Designing a minibinder for a strand edge of a GNAT acetyltransferase

An exposed β-strand edge poses a double chemical problem: a binder must replace the water on its backbone hydrogen-bonding groups while also fitting the side chains around them. On this target, a GNAT family N-acetyltransferase from Bacillota, the edge lay beside a helix bearing both aromatic and polar residues.

Target sequence: MKGVDLLRLFIERTNPKDAEKLWKIQRRAFLDDFKKYQDPMNPYNETLERLKEKIHDFIYYTIYIDELIIGGADIRKKSQTHYRLNRIYIDPTYQNKGYGFNAIKFIEESLPNASIWDLDTPHLSFSNQHLYEKLGYKKVGEHKISEKLTLIDYMKKI

Starting minibinder: MLLLDFEFEDEGKRVRYWVTLKDGAAYIYQKIEGDDLILGIKWDSLEEFIENFPKYREEIERLQ

In silico complex, binder last:
């Protein structure tokens, strides 16, 4: 099909100047989760100050489509070979287009020392569970947070 | 400046992988045959990239 321009999914370490934009995207991305589970520790409730601390202290990526910021990812290095996907979020208007899948895959490929990845996700978040299983993660456990929220524990060995 | 540009096969599809240097930063790109999306990631410096992908050091140094 002539005239179809290729989109570029681009990832870089977060510039601190973009913290507020990412914070707003995070709130939009987690609003339905917060309503569903009513967990006060939900990322919807995270302050801008705490997000700025994470950008400074951890491996924080900004995700773009072309030049537009569409989301972020918070990566934790637990050891030289063990990393955690602590959080990833995509603006709701850009969800269900494969961008989360491709972003996670490319981030993992760009951290070649990581042979073990872990994450968790809420028990009723079935689309997230499917996404991680498609990426090669396997359920290794679960833990109850409240009457409304259980987290499913996932691990991937490369 | 183009530092690497090669193709390989992954799960039956050709993949182009290329690395550019611009203003001291290394930009790594990947395009999978048949996809409409180019994947890209920036490393803040060429040395940081090489430290994480040491297998490319010799080839890159030959170009310098």
């Amino acid at each position: 099909m002539k005239g179809v321009d290729l989109l570029r999914l681009f990832i870089e370490r977060t510039n601190p100047k973009d913290a507020e934009k990412l914070w707003k995207i995070q709130r939009r991305a987690f609003l339905d989760d917060f309503k569903k589970y009513q967990d006060p520790m939900n990322p919807y409730n995270e302050t801008l100050e705490r997000l700025k601390e994470k950008i400074h202290d951890f491996i924080y990526y900004t995700i773009y489509i072309d030049e537009l910021i569409i989301g972020g990812a918070d990566i934790r290095k637990k050891s030289q070979t063990h990393y955690r996907l602590n959080r990833i979020y995509i603006d709701p208007t850009y969800q269900n287009k494969g961008y989360g899948f491709n972003a996670i895959k490319f981030i993992e490929e760009s951290l070649p020392n990581a042979s073990i990845w872990d994450l968790d996700t809420p028990h009723l978040s079935f689309s997230n569970q499917h996404l991680y299983e498609k990426l090669g993660y396997k359920k290794v456990g679960e833990h109850k947070i409240s009457e409304k929220l259980t987290l499913i524990d996932y691990m991937k060995k490369i | 400046m183009l530092l690497l540009d090669f193709e390989f096969e992954d799960e039956g599809k050709r993949v182009r992988y290329w690395v550019t240097l611009k203003d001291g930063a290394a930009y790594i790109y990947q395009k999978i045959e048949g996809d409409d999306l180019i994947l890209g990631i920036k490393w803040d410096s060429l040395e940081e990239f090489i430290e994480n992908f040491p297998k490319y050091r010799e080839e890159i140094e030959r170009l310098q």

All structures and outcomes here came from computed predictions, with no affinity measured. Binder strand 4 and the preceding loop paired with the backbone of target Leu7, Leu9 and Ile11, while strand 3 added side-chain contacts. Each trial modified the best design so far, called the template.

1. Tyr27Asn + Leu37Phe + Leu39Phe. Binder Tyr27, on strand 3, touched target Phe10. On strand 4, Leu37 met target Leu7, Leu9, Tyr99 and Asn102, and Leu39 met target Leu9, Asn102 and Phe106. After these replacements, predicted binding was far looser. No reliable pose emerged; the rings may have crowded the interface, but no single replacement could be blamed.

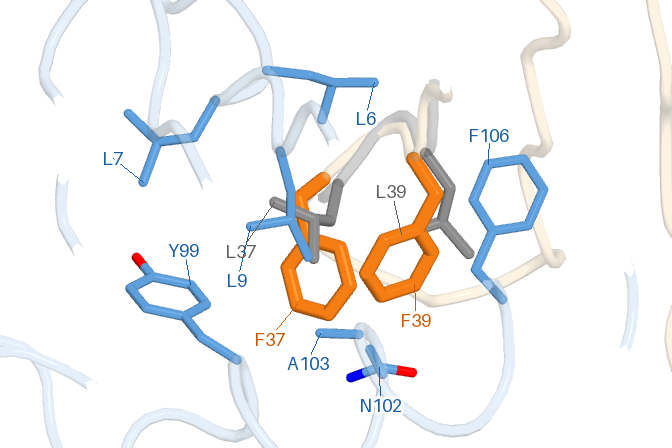
Leu37Phe + Leu39Phe near target Leu9, Tyr99 and Phe106, with old side chains gray, new ones orange and target residues blue. These views use one predicted model apiece and draw its polar contacts as dashes; the description keeps to bonds found in a majority of the models.

2. Lys31Tyr + Ile38Val + Ile41Thr. Binder Lys31 (strand 3) touched target Leu6; on strand 4, Ile38 touched target Leu6 and Arg8, and Ile41 target Ile11, Phe106 and Ser110. The predicted result was a large loss. Tyr31 still reached Leu6, but Val38 kept only backbone bonds. Thr41 touched Phe106 and bonded to Ile11's backbone, while binder Lys42 lost its bond there. The smaller side chains probably buried too little surface.

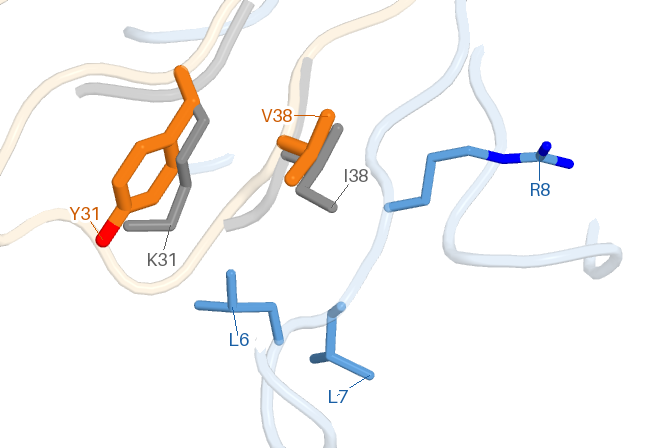
Ile38Val + Lys31Tyr beside target Leu6, Leu7 and Arg8.

3. Asp35Ser + Ile41Phe + Asn52Leu. Binder loop residue Asp35 grazed target Leu6, Ile41 bridged the target's strand and helix, and Asn52, on helix 1, grazed target Pro112 and Asn113. The variant was predicted to associate about as readily as the template, which stayed. Ser35 made no lasting contact, Phe41 added target Tyr61 and Ile107, Leu52 rested on Pro112, and binder Tyr17 bonded to target Glu109. Gains and costs may have cancelled.

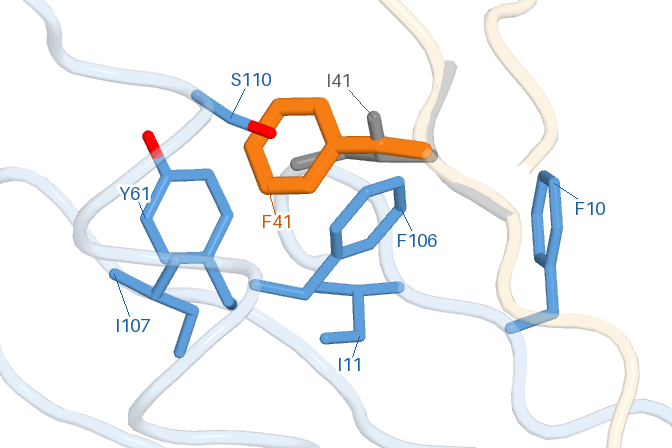
Ile41Phe among target Ile11, Tyr61, Phe106 and Ile107.

4. Ile38Leu + Leu39Phe + Phe53Tyr. Binder Ile38 lay against target Leu6 and Arg8, Leu39 against Leu9, Asn102 and Phe106, and loop residue Phe53 against Ser110 and Pro112. Modelled binding became far weaker, with no dependable pose. Leu39Phe, shared with trial 1, was a suspect, though not isolated.

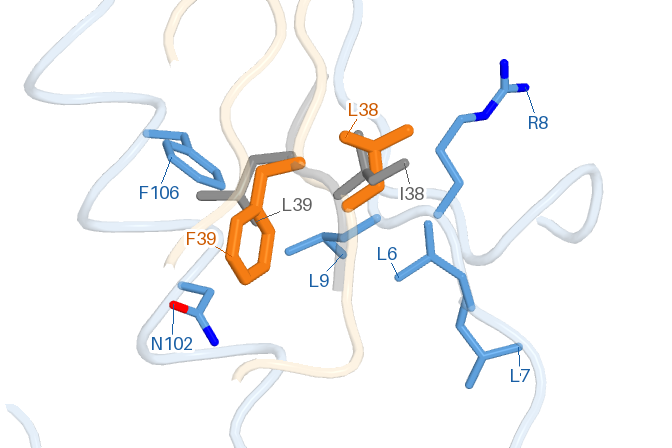
Ile38Leu + Leu39Phe near target Leu6, Arg8, Leu9 and Phe106.

5. Leu39His. This changed only the binder leucine between target Leu9, Asn102 and Phe106. The computed outcome was a large loss against the template. The binder could not be placed confidently, suggesting that a rigid, polar ring suited this mostly nonpolar niche poorly.

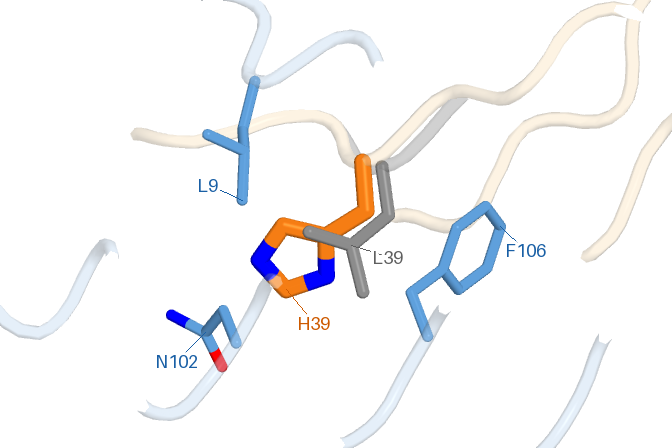
Leu39His beside target Leu9, Asn102 and Phe106.

6. Asp36Ser + Leu37Gln. Binder loop residue Asp36 shared a backbone hydrogen bond with target Leu7, and Leu37 contacted target Leu7, Leu9, Tyr99 and Asn102. The variant was expected to associate far less readily. No trustworthy pose remained. Burying glutamine's amide was a plausible cost, although serine may have contributed.

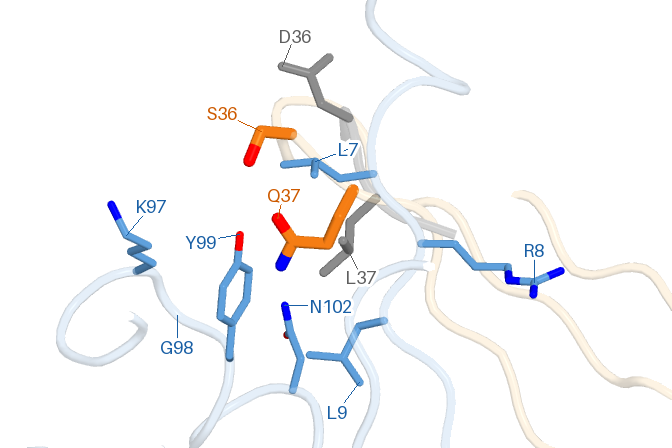
Asp36Ser + Leu37Gln near target Leu7, Leu9, Tyr99 and Asn102.

7. Gln30Asp. Binder Gln30, on strand 3, leaned on target Phe106. After the replacement, predicted binding was far looser and the pose uncertain. The shorter aspartate probably covered the ring less well, and its charge may have repelled nearby target Glu109.

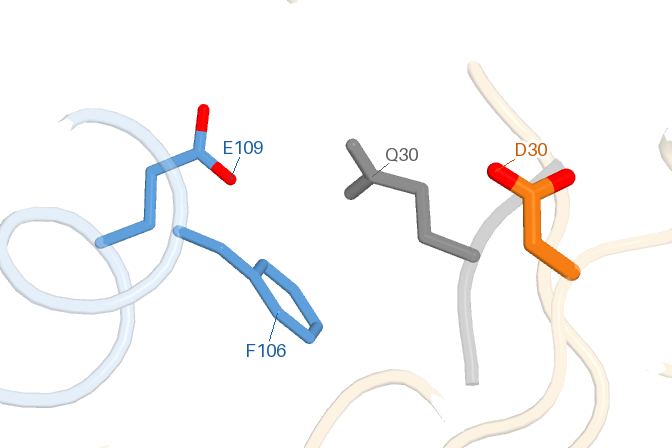
Gln30Asp, laid onto the earlier design's pose, near target Phe106 and Glu109.

8. Ile41Phe. Binder Ile41 touched target Ile11, Phe106 and Ser110. The predicted result was a gain, and the variant became the template. Phe41 kept those contacts and reached target Tyr61 and Ile107, apparently filling a hydrophobic recess more completely. The companion replacements in trial 3 had presumably offset this benefit.

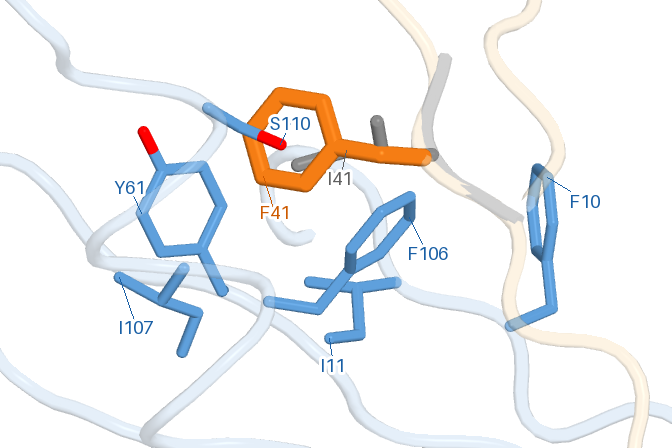
Ile41Phe with target Ile11, Tyr61, Phe106, Ile107 and Ser110.

9. Gly40Lys. Binder Gly40, on strand 4, paired with the backbone of target Leu9 and Ile11. The variant was predicted to associate far less readily than the template. No convincing pose was found; close strand pairing may have left no room for a long side chain.

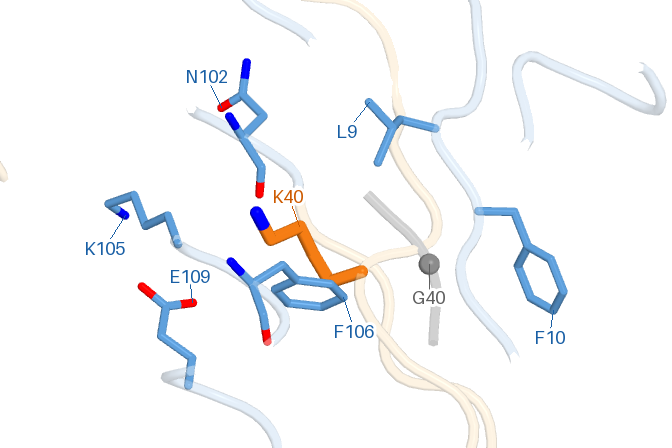
Gly40Lys, laid onto the earlier design's pose, near target Leu9, Phe10 and Phe106.

10. Asp36Asn. Binder Asp36 held target Leu7 backbone to backbone. After the replacement, modelled binding was tighter, and Asn36 was carried forward. That bond persisted, while binder Ile38 lost its packing against target Leu6 and Arg8, so the contacts did not explain the gain. Removing a negative charge near target Asp5 may have helped.

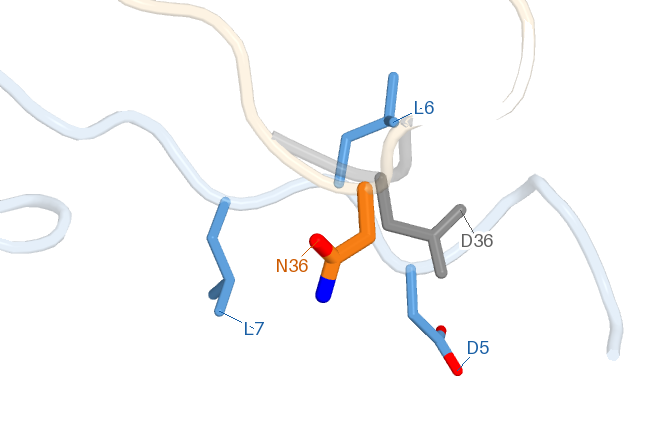
Asp36Asn beside target Asp5, Leu6 and Leu7.

11. Lys31His + Asn52Tyr + Gln64Leu. Binder Lys31 touched target Leu6, Asn52 now touched target Pro112 and bonded to Asn113, and terminal Gln64 had no consistent partner. The computed result was a gain, and all three joined the template. Tyr52 spread across target Leu111, Pro112 and Asn113, His31 only brushed Leu6, and Leu64 remained unengaged. Aromatic packing on the loop was a plausible cause, but was not tested alone.

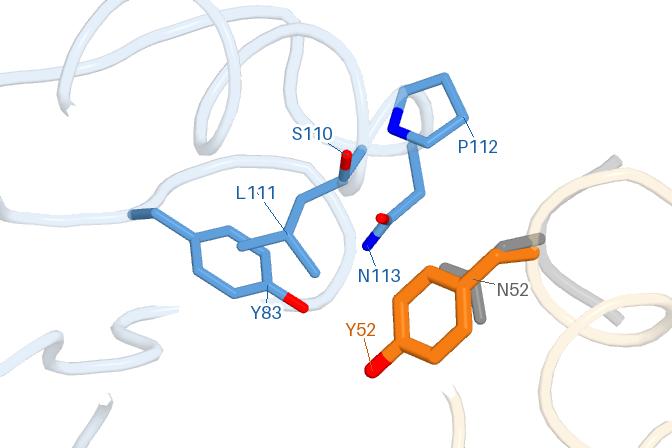
Asn52Tyr near target Tyr83, Leu111, Pro112 and Asn113.

12. Leu39Arg. In this template, binder Leu39 contacted target Asn102 and Phe106. The variant was expected to associate less readily. Arg39 hydrogen-bonded to Asn102 and still touched Phe106, but partly burying a charge near target Lys105 probably cost more than the bond returned.

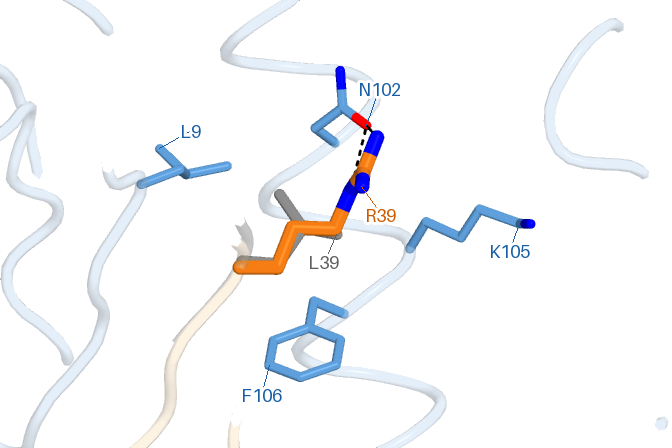
Leu39Arg among target Leu9, Asn102, Lys105 and Phe106.

13. Gln30Met + Leu39Met + Phe41Met. All three binder residues touched target Phe106; Gln30 also bonded to Glu109, Leu39 met Asn102, and Phe41 filled the recess. Predicted binding became looser. The methionines preserved the packing partners, and Met39 added target Leu9, but the Glu109 bond vanished. Binder Lys42 and Tyr52 also lost packing against target Glu12 and Asn113, respectively. These losses or the added flexibility could have been responsible.

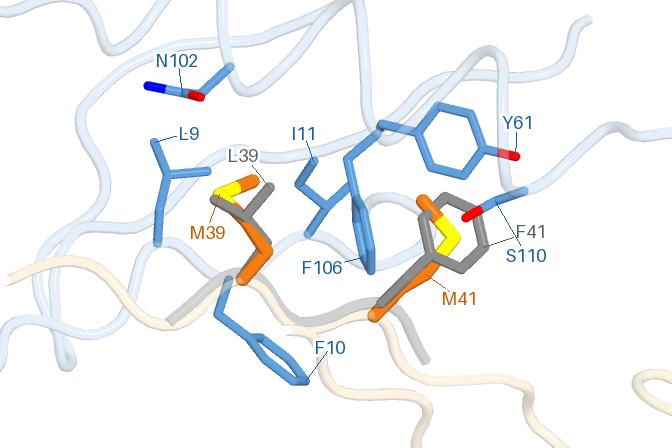
Leu39Met + Phe41Met near target Leu9, Ile11, Tyr61 and Phe106.

14. Leu39His. The binder leucine against target Asn102 and Phe106 was replaced as in trial 5, now on the current template. The predicted result was a large loss. This time a pose formed, with His39 touching target Leu9, Asn102 and Phe106 and bonding to Asn102. Those contacts did not explain the loss; perhaps histidine's ring adapted less easily than arginine's flexible chain.

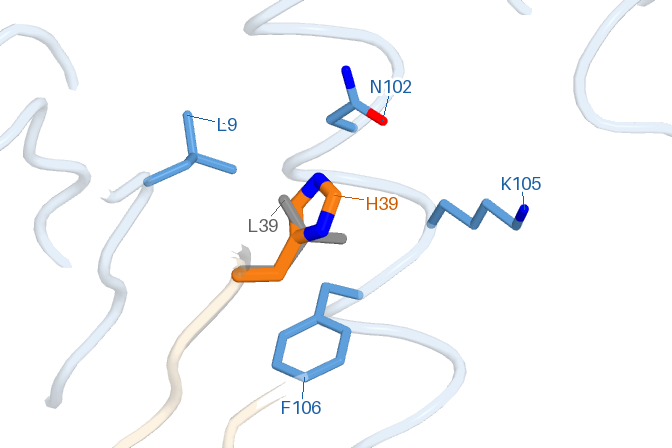
Leu39His with target Leu9, Asn102, Lys105 and Phe106.

15. His31Ile. Binder His31 made only glancing contact with target Leu6. The variant was computed to associate far less readily. Ile31 likewise skimmed Leu6, and binder Tyr29 and Ile38 even gained contacts with target Phe10 and Arg8, respectively, leaving the loss unexplained.

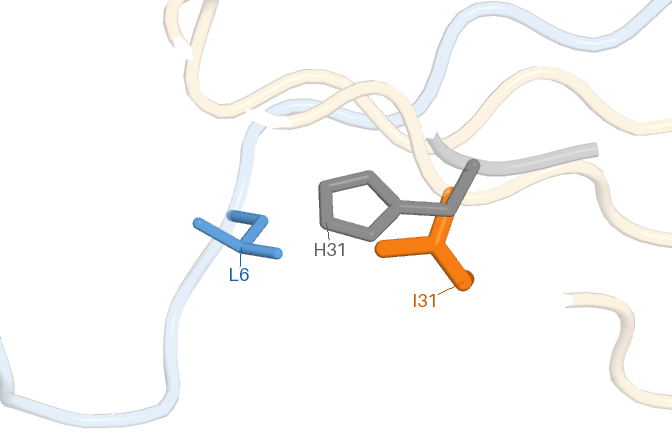
His31Ile beside target Leu6.

16. Ile28Ala + Trp43Tyr. Binder Ile28, on strand 3, rested on target Phe106, and Trp43, on strand 4, on target Ser110. After these replacements, predicted binding was tighter, and both were kept. Tyr43 still touched Ser110 and added a hydrogen bond to its backbone. Ala28 scarcely reached Phe106, binder Tyr17 lost its bond to target Glu109, and binder Phe53 left Ser110. The new bond or reduced crowding may have helped, but neither replacement was isolated.

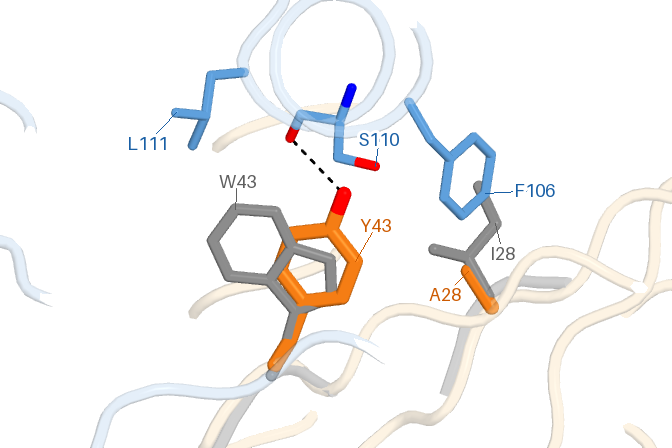
Ile28Ala + Trp43Tyr near target Phe106, Ser110 and Leu111.

The best design came from trial 16 and carried Ile28Ala + Lys31His + Asp36Asn + Ile41Phe + Trp43Tyr + Asn52Tyr + Gln64Leu. It was predicted to bind far better than the start, with a confidently modelled interface.

Final sequence: MLLLDFEFEDEGKRVRYWVTLKDGAAYAYQHIEGDNLILGFKYDSLEEFIEYFPKYREEIERLL

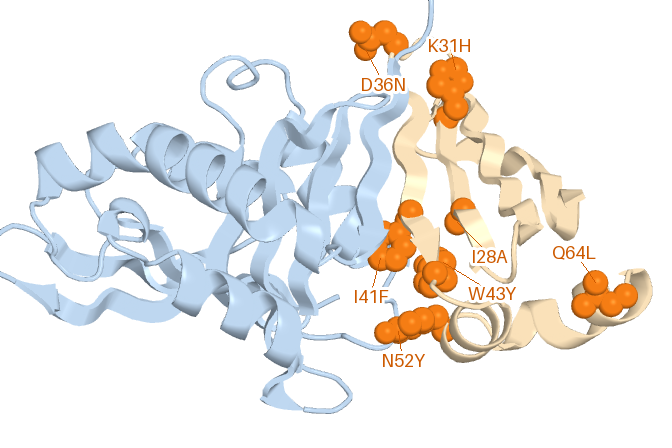
The whole final complex, with the target pale blue, the binder pale orange and side chains differing from the start as orange spheres.

Overall, the predictions favored backbone pairing of binder positions 36, 38, 40 and 42 with target Leu7, Leu9 and Ile11, supported by leucines at 37 and 39. Phenylalanine in the recess at 41 and neutral asparagine at 36 each helped on their own. Binder Gln30 suited target Phe106 and Glu109, Lys42 formed a salt bridge with target Glu12, and Tyr27 and Tyr29 covered target Phe10 and Arg8. Tyrosines at 43 and 52 engaged the target's helix end and following loop, though both arrived with other replacements.

The predictions disfavored histidine or arginine at binder position 39, even with an added hydrogen bond, along with lysine at 40, aspartate at 30 and isoleucine at 31. Combined replacements also cautioned, less directly, against phenylalanine at 37 or 39, glutamine at 37, and smaller side chains at 38 and 41.